# What an Archaeal eL30 Surface Asks of a Minibinder

The surface in question lies on the large ribosomal subunit protein eL30 from Archaea. The binder covers parts of two target helices and the loops beside them. One helix offers positive and negative charges; the other offers small and greasy residues next to an acidic one. The loops add an aromatic ring, a proline, and more charge. The binder is a 90-residue minibinder that meets this surface mainly through its first helix, with help from its second.

Target, eL30: MNREDIRKELKKILNTGKVYYGVKQARKAIDRGEAKLIIVADNCPEKEEVQNWNIPKIMFDGDGIELGALCGKPFNVSVLTIVDEGEGRLLRMVK

Starting binder: DERREELRDNLQFLRELLIAIDRQIKNIRRYARAKERMRRDLRRRGEGNREELDFVDDQIRFLRKTEREARRKRRRLRRKIRREARKLRR

Predicted starting complex, target first:
């Protein structure tokens, strides 16, 4: 899976879809059945918990500062939860 | 060929990430300045309690640390972009 392809689709998702930031919000989205796909930074502190989630996952080749930057956030993003891809097509790249 | 296409994609990713990190640094600085103004206002009026001032101080320290990390990544990224760009010229 090419990093540039992931970035392009993520940009579409951020512009036209719905996402949540952080592990706490990811847990809530999973509990509500909203979570479609999880993107995980390579330095995520909660890796063991996240690995046990029964949700499709992309392990991002970059840390939380880099993932946060791509999301336009002034903070570290360890986990990004995709609820609605909008015009993005990331989920089928995982499957 | 496929190898050159992969190099072009990687270089494009790195360039877009650089733009994103530049923007991130500007946003962190803007947010930190807002917190510094809030701290000055609390001190000037004498209305903030110690817990509020400590919380704002912690936020400022965190933002400054995050800015330093982002600036280090930006420097490394600029160097990596130069290296990857050279590969395409070969």
């Amino acid at each position: 899976m090419n990093r540039e392809d992931i970035r392009k689709e993520l940009k579409k998702i951020l512009n036209t879809g719905k996402v949540y930031y952080g592990v706490k919000q990811a847990r809530k989205a999973i509990d509500r059945g909203e979570a479609k796909l999880i993107i995980v930074a390579d330095n995520c502190p909660e890796k063991e918990e996240v690995q046990n989630w029964n949700i499709p996952k992309i392990m991002f080749d970059g840390d939380g500062i880099e993932l946060g930057a791509l999301c336009g956030k002034p903070f570290n993003v360890s986990v990004l939860t995709i609820v609605d891809e909008g015009e993005g097509r990331l989920l089928r790249m995982v499957k | 060929d496929e190898r050159r296409e992969e190099l072009r994609d990687n270089l494009q990713f790195l360039r877009e990430l650089l733009i994103a990190i530049d923007r991130q640094i500007k946003n962190i600085r803007r947010y930190a300045r807002a917190k510094e103004r809030m701290r000055r206002d609390l001190r000037r009026r004498g209305e903030g309690n110690r817990e509020e001032l400590d919380f704002v101080d912690d936020q400022i320290r965190f933002l400054r640390k995050t800015e330093r990390e982002a600036r280090r990544k930006r420097r490394r990224l600029r160097r990596k972009i130069r290296r990857e760009a050279r590969k395409l010229r070969r």

Everything here, structures and outcomes alike, is computed by a prediction model; no experiment has tested any of it.

Each variant is compared with the working design, the best one so far. A variant predicted to bind better replaces it, and all its mutations carry forward; any other variant is set aside.

## p.Phe13Tyr and p.Gln24Glu

Indicate whether p.Phe13Tyr plus p.Gln24Glu, both in the binder's first helix, raises, lowers, or preserves binding to the target.

Prediction: Lowers it, by a wide margin. In the working design, binder Phe13 packs against target Arg3, Glu4, Arg7, Phe60 and Leu70, and its backbone hydrogen-bonds to Glu4. Binder Gln24 hydrogen-bonds to the backbone of target Ile65 and Lys73 and packs on Ala69. The model finds no reliable placement for the variant, so its new contacts can't be read. Gln24Glu adds a negative charge and Phe13Tyr a polar group, but the pair doesn't show which one matters.

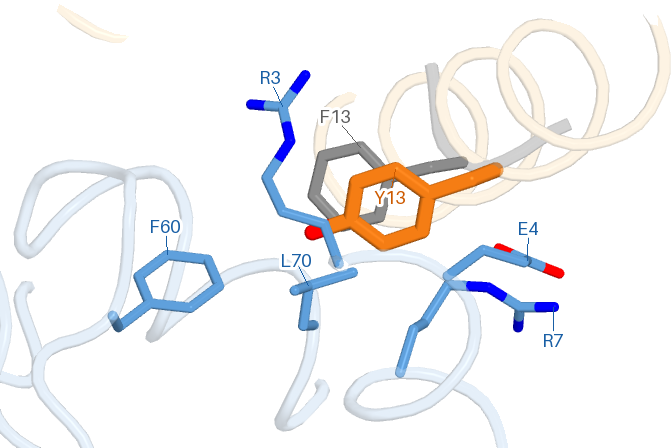
Binder p.Phe13Tyr laid onto the earlier design's pose, old side chain gray, new one orange, and target Arg3, Glu4, Arg7, Phe60 and Leu70 blue. The close-ups each come from a single predicted structure, whose polar contacts are dashed; a bond that most other predictions lack is treated as absent in the text.

## p.Glu16Gln, p.Ala20Pro and p.Lys73Leu

For the variant with p.Glu16Gln and p.Ala20Pro in the first helix and p.Lys73Leu in the second, indicate the direction of any change in binding to the target.

Prediction: Downward, and steeply: binding deteriorates. Before the change, binder Glu16 packs on target Arg7, Ala20 sits on Ala69 and Leu70, and Lys73 packs on Asp63 and Ile65 while forming a salt bridge with Asp63. No trustworthy pose emerges afterwards. Two of the mutations remove charge and the third puts proline, a poor helix residue, inside a helix. Any of them could contribute.

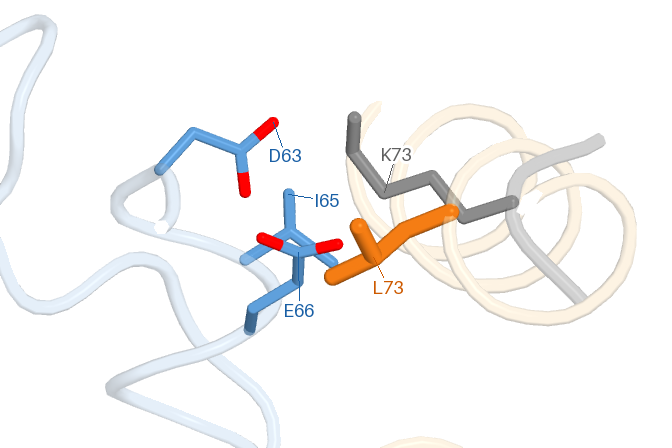
Binder p.Lys73Leu laid onto the earlier design's pose, with target Asp63, Ile65 and Glu66.

## p.Ala20Leu, p.Ala70Glu and p.Lys73Pro

Would ordering p.Ala20Leu, p.Ala70Glu and p.Lys73Pro together give me a better binder than I have now? The last two sit in the second helix.

Prediction: No, a far worse binder. Ala20 and Lys73 start with the contacts just described, while binder Ala70 only grazes target Ile65. The model again can't place the variant with confidence. Leucine is bulkier than the alanine resting on Ala69 and Leu70, and proline can't keep lysine's charge near Asp63. Both are plausible causes, but neither is isolated.

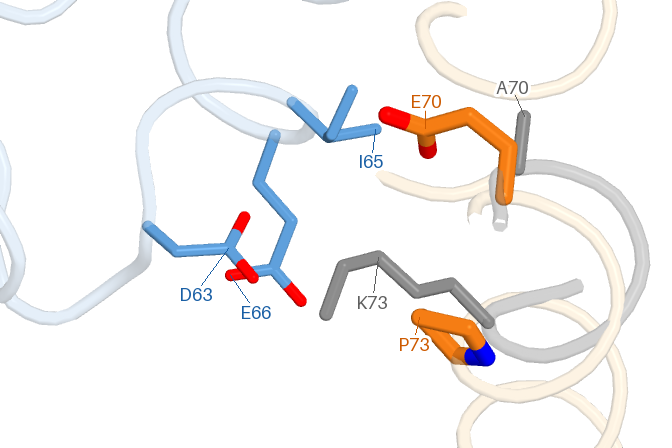
Binder p.Lys73Pro and p.Ala70Glu laid onto the earlier design's pose, with target Asp63, Ile65 and Glu66.

## p.Asp9Ser, p.Arg50Pro and p.Leu63Met

Suppose someone swapped in p.Asp9Ser in the first helix, with p.Arg50Pro and p.Leu63Met in the second. Would that be an upgrade for binding?

Prediction: Yes, an upgrade. Binder Asp9 hydrogen-bonds to target Asn2 and packs on it, but lies close to the like-charged Asp5. Ser9 keeps the hydrogen bond without the charge, which may be what helps. Positions 50 and 63 have no steady target contact before or after, so their share is unknown. Elsewhere, binder Lys73 now also packs on Glu66, while Phe13 loses its backbone hydrogen bond to Glu4. The working design now carries Ser9, Pro50 and Met63.

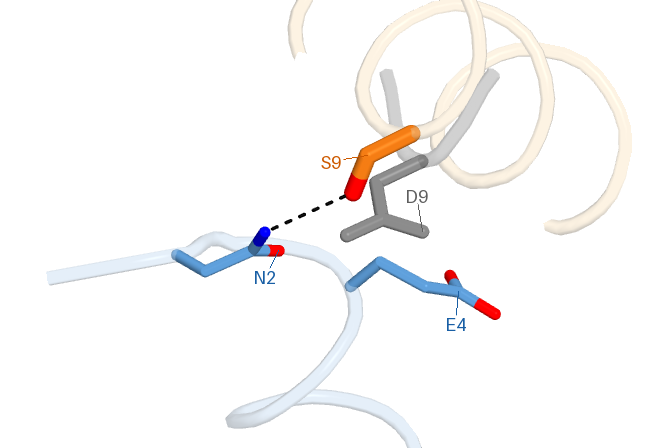
Binder p.Asp9Ser, with target Asn2 and Glu4.

## p.Gln12Glu and p.Glu16Asp

Rate p.Gln12Glu with p.Glu16Asp, both in the first helix, as positive, negative, or null for affinity.

Prediction: Negative, most likely. Binder Gln12 packs on target Glu4; Glu12 still does, and gains a salt bridge with Lys8, but brings a like charge close to Glu4. Binder Glu16 packs on Arg7 and forms a salt bridge with it. Asp16 keeps both contacts, yet it too now lies close to Glu4. Extra repulsion around Glu4 probably outweighs the new salt bridge, though the two mutations can't be separated.

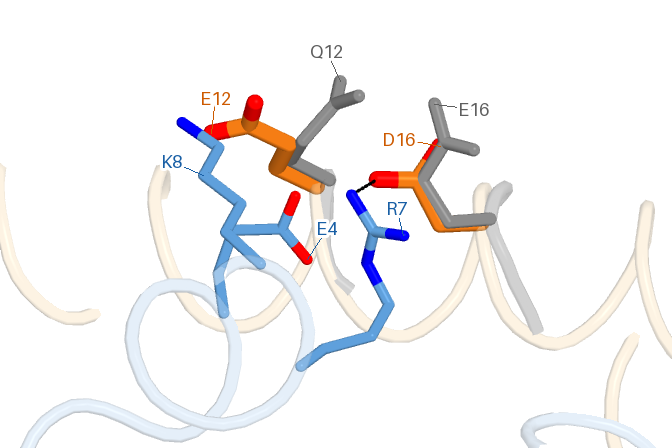
Binder p.Glu16Asp and p.Gln12Glu, with target Glu4, Arg7 and Lys8.

## p.Asn27Ala and p.Glu69Ile

Tell me if p.Asn27Ala in the first helix, joined by p.Glu69Ile in the second, compromises binding.

Prediction: It doesn't; it strengthens it. Binder Asn27 makes only slight contact with target Gly72 and Pro74, and Ala27 keeps just a light touch on Pro74. Position 69 grazes Ile65 both before and after. The contacts hardly explain the gain; less polar side chains may simply suit these spots better. Ala27 and Ile69 join the working design.

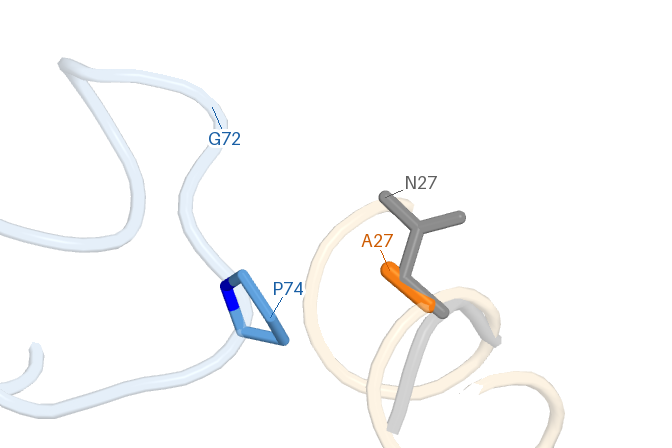
Binder p.Asn27Ala, with target Gly72 and Pro74.

## p.Gln24Val and p.Ile69Thr

Indicate whether p.Gln24Val in the first helix, combined with p.Ile69Thr in the second, raises, lowers, or preserves binding to the target.

Prediction: Lowers it. Val24 still packs on target Ala69 and adds Pro74, but it can't replace glutamine's hydrogen bonds to the backbone of Ile65 and Lys73. That loss is a likely cause. Thr69 touches Ile65 as lightly as Ile69 does, so its contacts say little about its share.

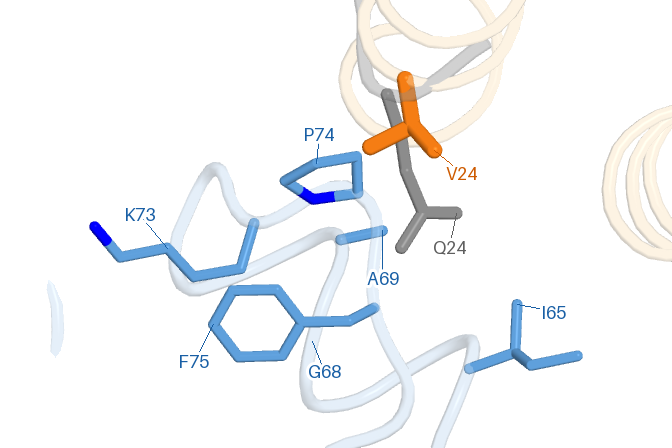
Binder p.Gln24Val, with target Ile65, Gly68, Ala69, Lys73, Pro74 and Phe75.

## p.Thr66Ser

For the p.Thr66Ser variant, a single mutation in the second helix, indicate the direction of any change in binding to the target.

Prediction: Downward, and sharply: binding deteriorates. Binder Thr66 has only slight contact with target Ile65 and Pro74, and serine differs from it by one methyl group. The model nonetheless loses its confident placement. The contacts don't explain so large a drop from so small a change.

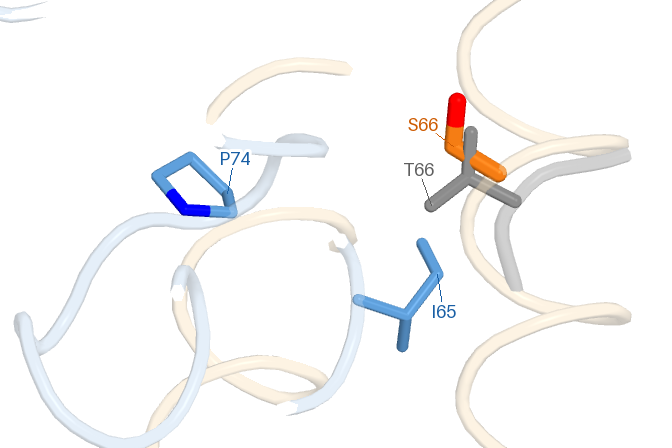
Binder p.Thr66Ser laid onto the earlier design's pose, with target Ile65 and Pro74.

## p.Phe13His, p.Gln24Leu and p.Met63Val

Would ordering p.Phe13His and p.Gln24Leu in the first helix, plus p.Met63Val in the second, give me a better binder than I have now?

Prediction: No, a much worse binder. Phe13 still packs on target Arg3, Glu4, Arg7, Phe60 and Leu70, Gln24 still holds the backbone of Ile65 and Lys73, and Met63 has no steady target contact. The variant has no dependable pose. Histidine is more polar than phenylalanine, and leucine can't hydrogen-bond through its side chain; either change could hurt, and the trio leaves them tangled.

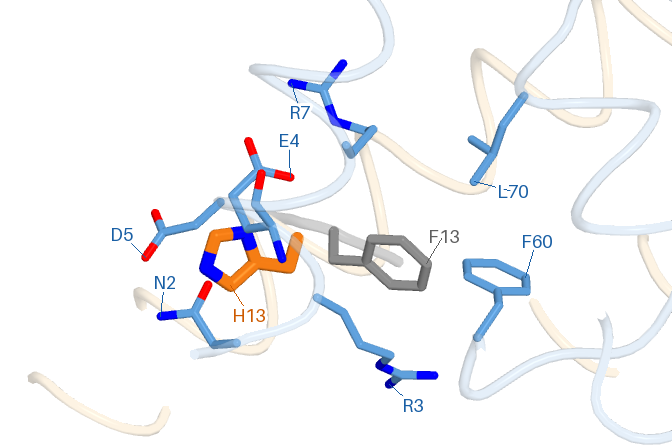
Binder p.Phe13His laid onto the earlier design's pose, with target Asn2, Arg3, Glu4, Asp5, Arg7, Phe60 and Leu70.

## p.Lys73His

Suppose someone swapped in p.Lys73His, alone, in the second helix. Would that be an upgrade for binding?

Prediction: No, a severe downgrade. Binder Lys73 packs on target Asp63 and Ile65 and pairs its positive charge with Asp63. Histidine is shorter and mostly uncharged at neutral pH, so it probably makes a weaker partner for that acid. No confident placement remains to show what His73 does instead.

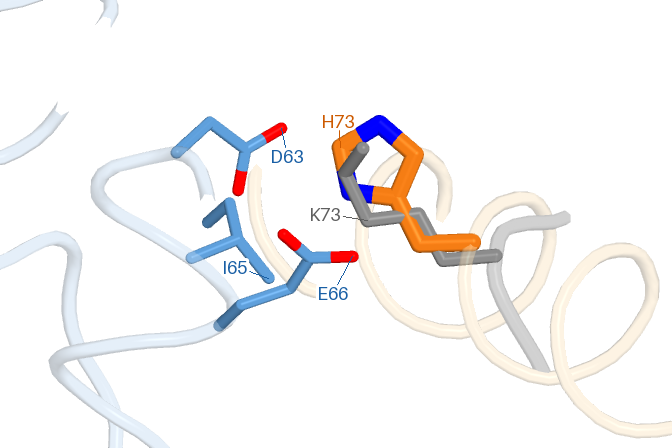
Binder p.Lys73His laid onto the earlier design's pose, with target Asp63, Ile65 and Glu66.

## p.Gln24Asn

Rate p.Gln24Asn, a single mutation in the first helix, as positive, negative, or null for affinity.

Prediction: Strongly negative, most likely. Asn24 keeps its packing on target Ala69 and its hydrogen bond to the backbone of Lys73, but loses the one to Ile65. Binder Ile69 now packs on Ile65. Asparagine's shorter reach may account for the lost bond, but not for the size of the drop: the variant with Val24 loses both bonds and is predicted to fall less far.

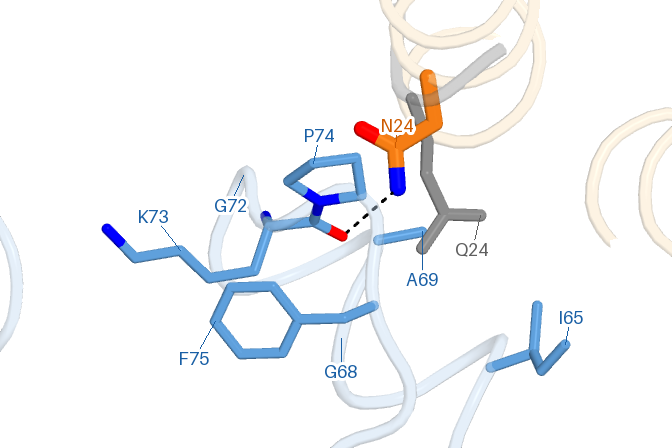
Binder p.Gln24Asn, with target Ile65, Gly68, Ala69, Gly72, Lys73, Pro74 and Phe75.

## p.Leu14Tyr and p.Ala20Asp

Tell me if p.Leu14Tyr with p.Ala20Asp, both in the first helix, compromises binding.

Prediction: Yes, binding is badly compromised. There are gains: Tyr14 hydrogen-bonds to target Arg3, which Leu14 only brushes, and Asp20 forms salt bridges with Arg7 and Lys11 while still packing on Ala69 and Leu70. But binder Phe13 no longer packs on Phe60 or Leu70, and binder Leu17 loses Leu70. The new polar contacts probably don't repay that lost greasy packing.

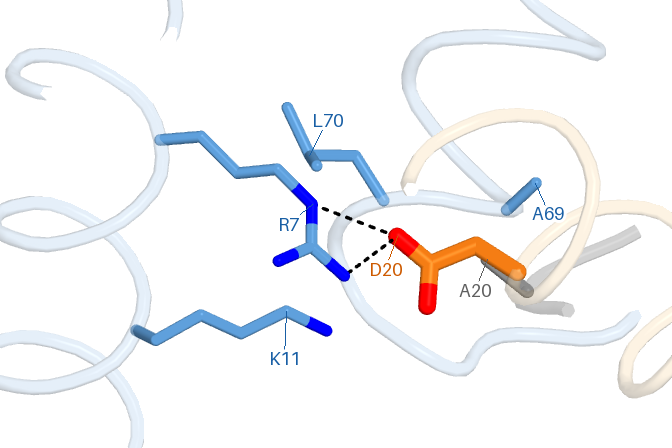
Binder p.Ala20Asp, with target Arg7, Lys11, Ala69 and Leu70.

## p.Glu16Val

Indicate whether p.Glu16Val, a lone mutation in the first helix, raises, lowers, or preserves binding to the target.

Prediction: Lowers it, drastically. Binder Glu16 packs on target Arg7 and forms a salt bridge with it. Valine has no charge to offer, which is the likely problem. The model gives no reliable pose for the variant.

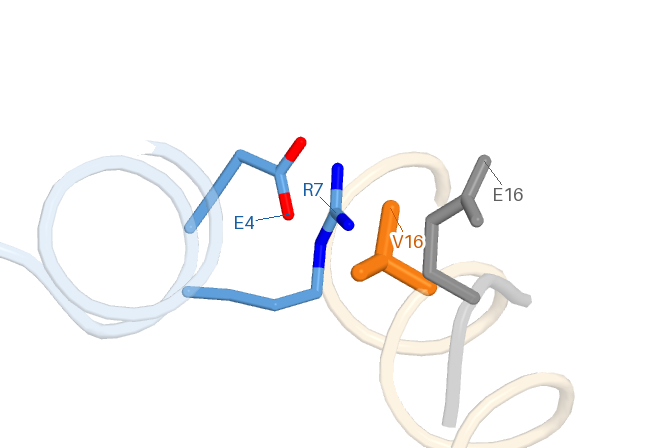
Binder p.Glu16Val laid onto the earlier design's pose, with target Glu4 and Arg7.

## p.Phe13Asp

For the p.Phe13Asp variant, mutated only at this first-helix position, indicate the direction of any change in binding to the target.

Prediction: Downward, by a large step: binding deteriorates. Aspartate replaces a greasy ring that packs on target Phe60 and Leu70 as well as Arg3, Glu4 and Arg7. A small charged group is a poor substitute beside Phe60 and Leu70, and that probably drives the loss. Again, no pose is secure enough to read.

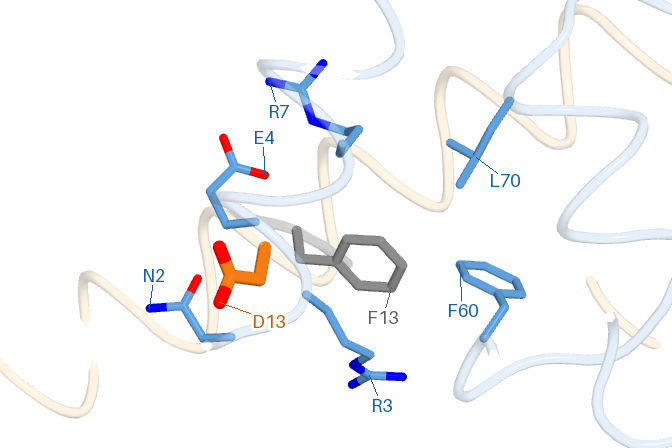
Binder p.Phe13Asp laid onto the earlier design's pose, with target Asn2, Arg3, Glu4, Arg7, Phe60 and Leu70.

## p.Ala27Leu

Would ordering p.Ala27Leu, a single first-helix mutation, give me a better binder than I have now?

Prediction: Yes, a better binder. Ala27 only skims target Pro74, whereas Leu27 packs on both Lys73 and Pro74. The larger greasy side chain likely covers more of this loop. Leu27 replaces Ala27 in the working design.

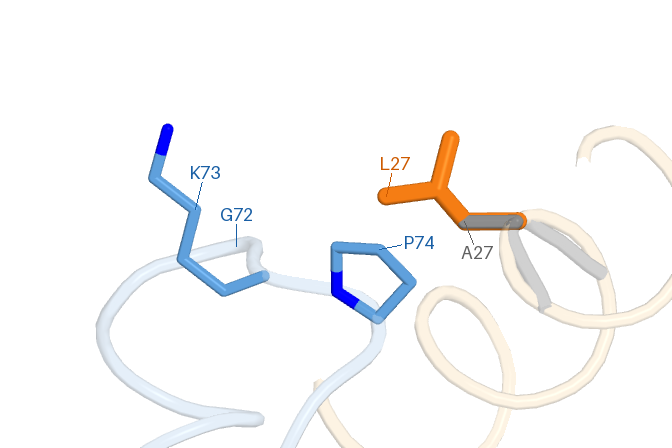
Binder p.Ala27Leu, with target Gly72, Lys73 and Pro74.

## p.Thr66Ser, now beside Leu27

Suppose someone swapped in p.Thr66Ser again, this time in the design carrying Leu27. Would that be an upgrade for binding?

Prediction: No, a major downgrade. As before, Thr66 makes only faint contact with target Ile65 and Pro74, and the serine variant has no confident pose. The result repeats in the new background, and the contacts still don't explain it.

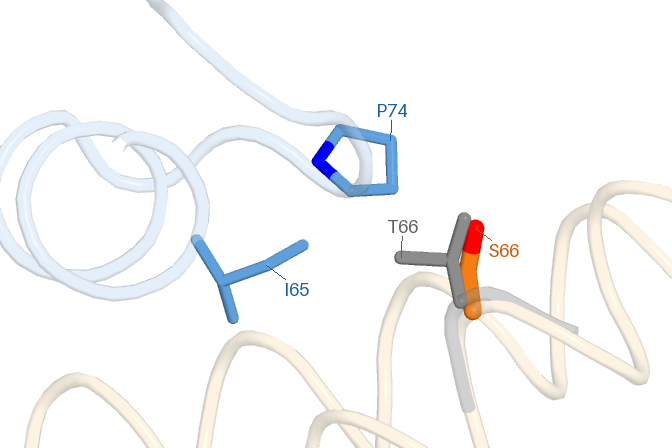
Binder p.Thr66Ser laid onto the earlier design's pose, with target Ile65 and Pro74.

## The final design

The best design overall is the one carrying Ser9, Leu27, Pro50, Met63 and Ile69. It is predicted to bind far better than the starting binder, with a confidently modelled interface.

Final binder: DERREELRSNLQFLRELLIAIDRQIKLIRRYARAKERMRRDLRRRGEGNPEELDFVDDQIRFMRKTERIARRKRRRLRRKIRREARKLRR

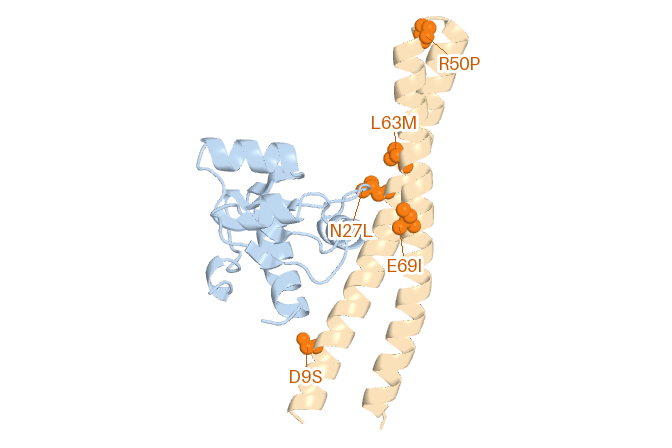
The whole final complex, target pale blue and binder pale orange, with side chains that differ from the start shown as orange spheres.

## What does this target want from a binder?

The predictions favor a greasy center with well-placed polar contacts around it. Binder position 13 favors phenylalanine, against target Phe60 and Leu70. Aspartate alone fails there; tyrosine and histidine fail only in company, so their own effects stay uncertain. Leu17 shares Leu70. Position 20 favors a small alanine: proline, leucine and aspartate all appear in much weaker variants, though never alone.

Charge matters at two places. Position 16 favors glutamate facing target Arg7, since valine alone is predicted to be very costly. Position 73 favors lysine facing target Asp63, where even histidine does badly. Near target Glu4 and Asp5, extra negative charge is best avoided, though the evidence comes from combined mutations.

Position 24 favors glutamine, which reaches the backbone of target Ile65 and Lys73; every replacement tried appears in a weaker variant, and asparagine fails by itself. Position 27 favors leucine over alanine against target Pro74, where binder Ile28 and Tyr31 also pack. Position 66 favors threonine over serine, for reasons the contacts don't reveal.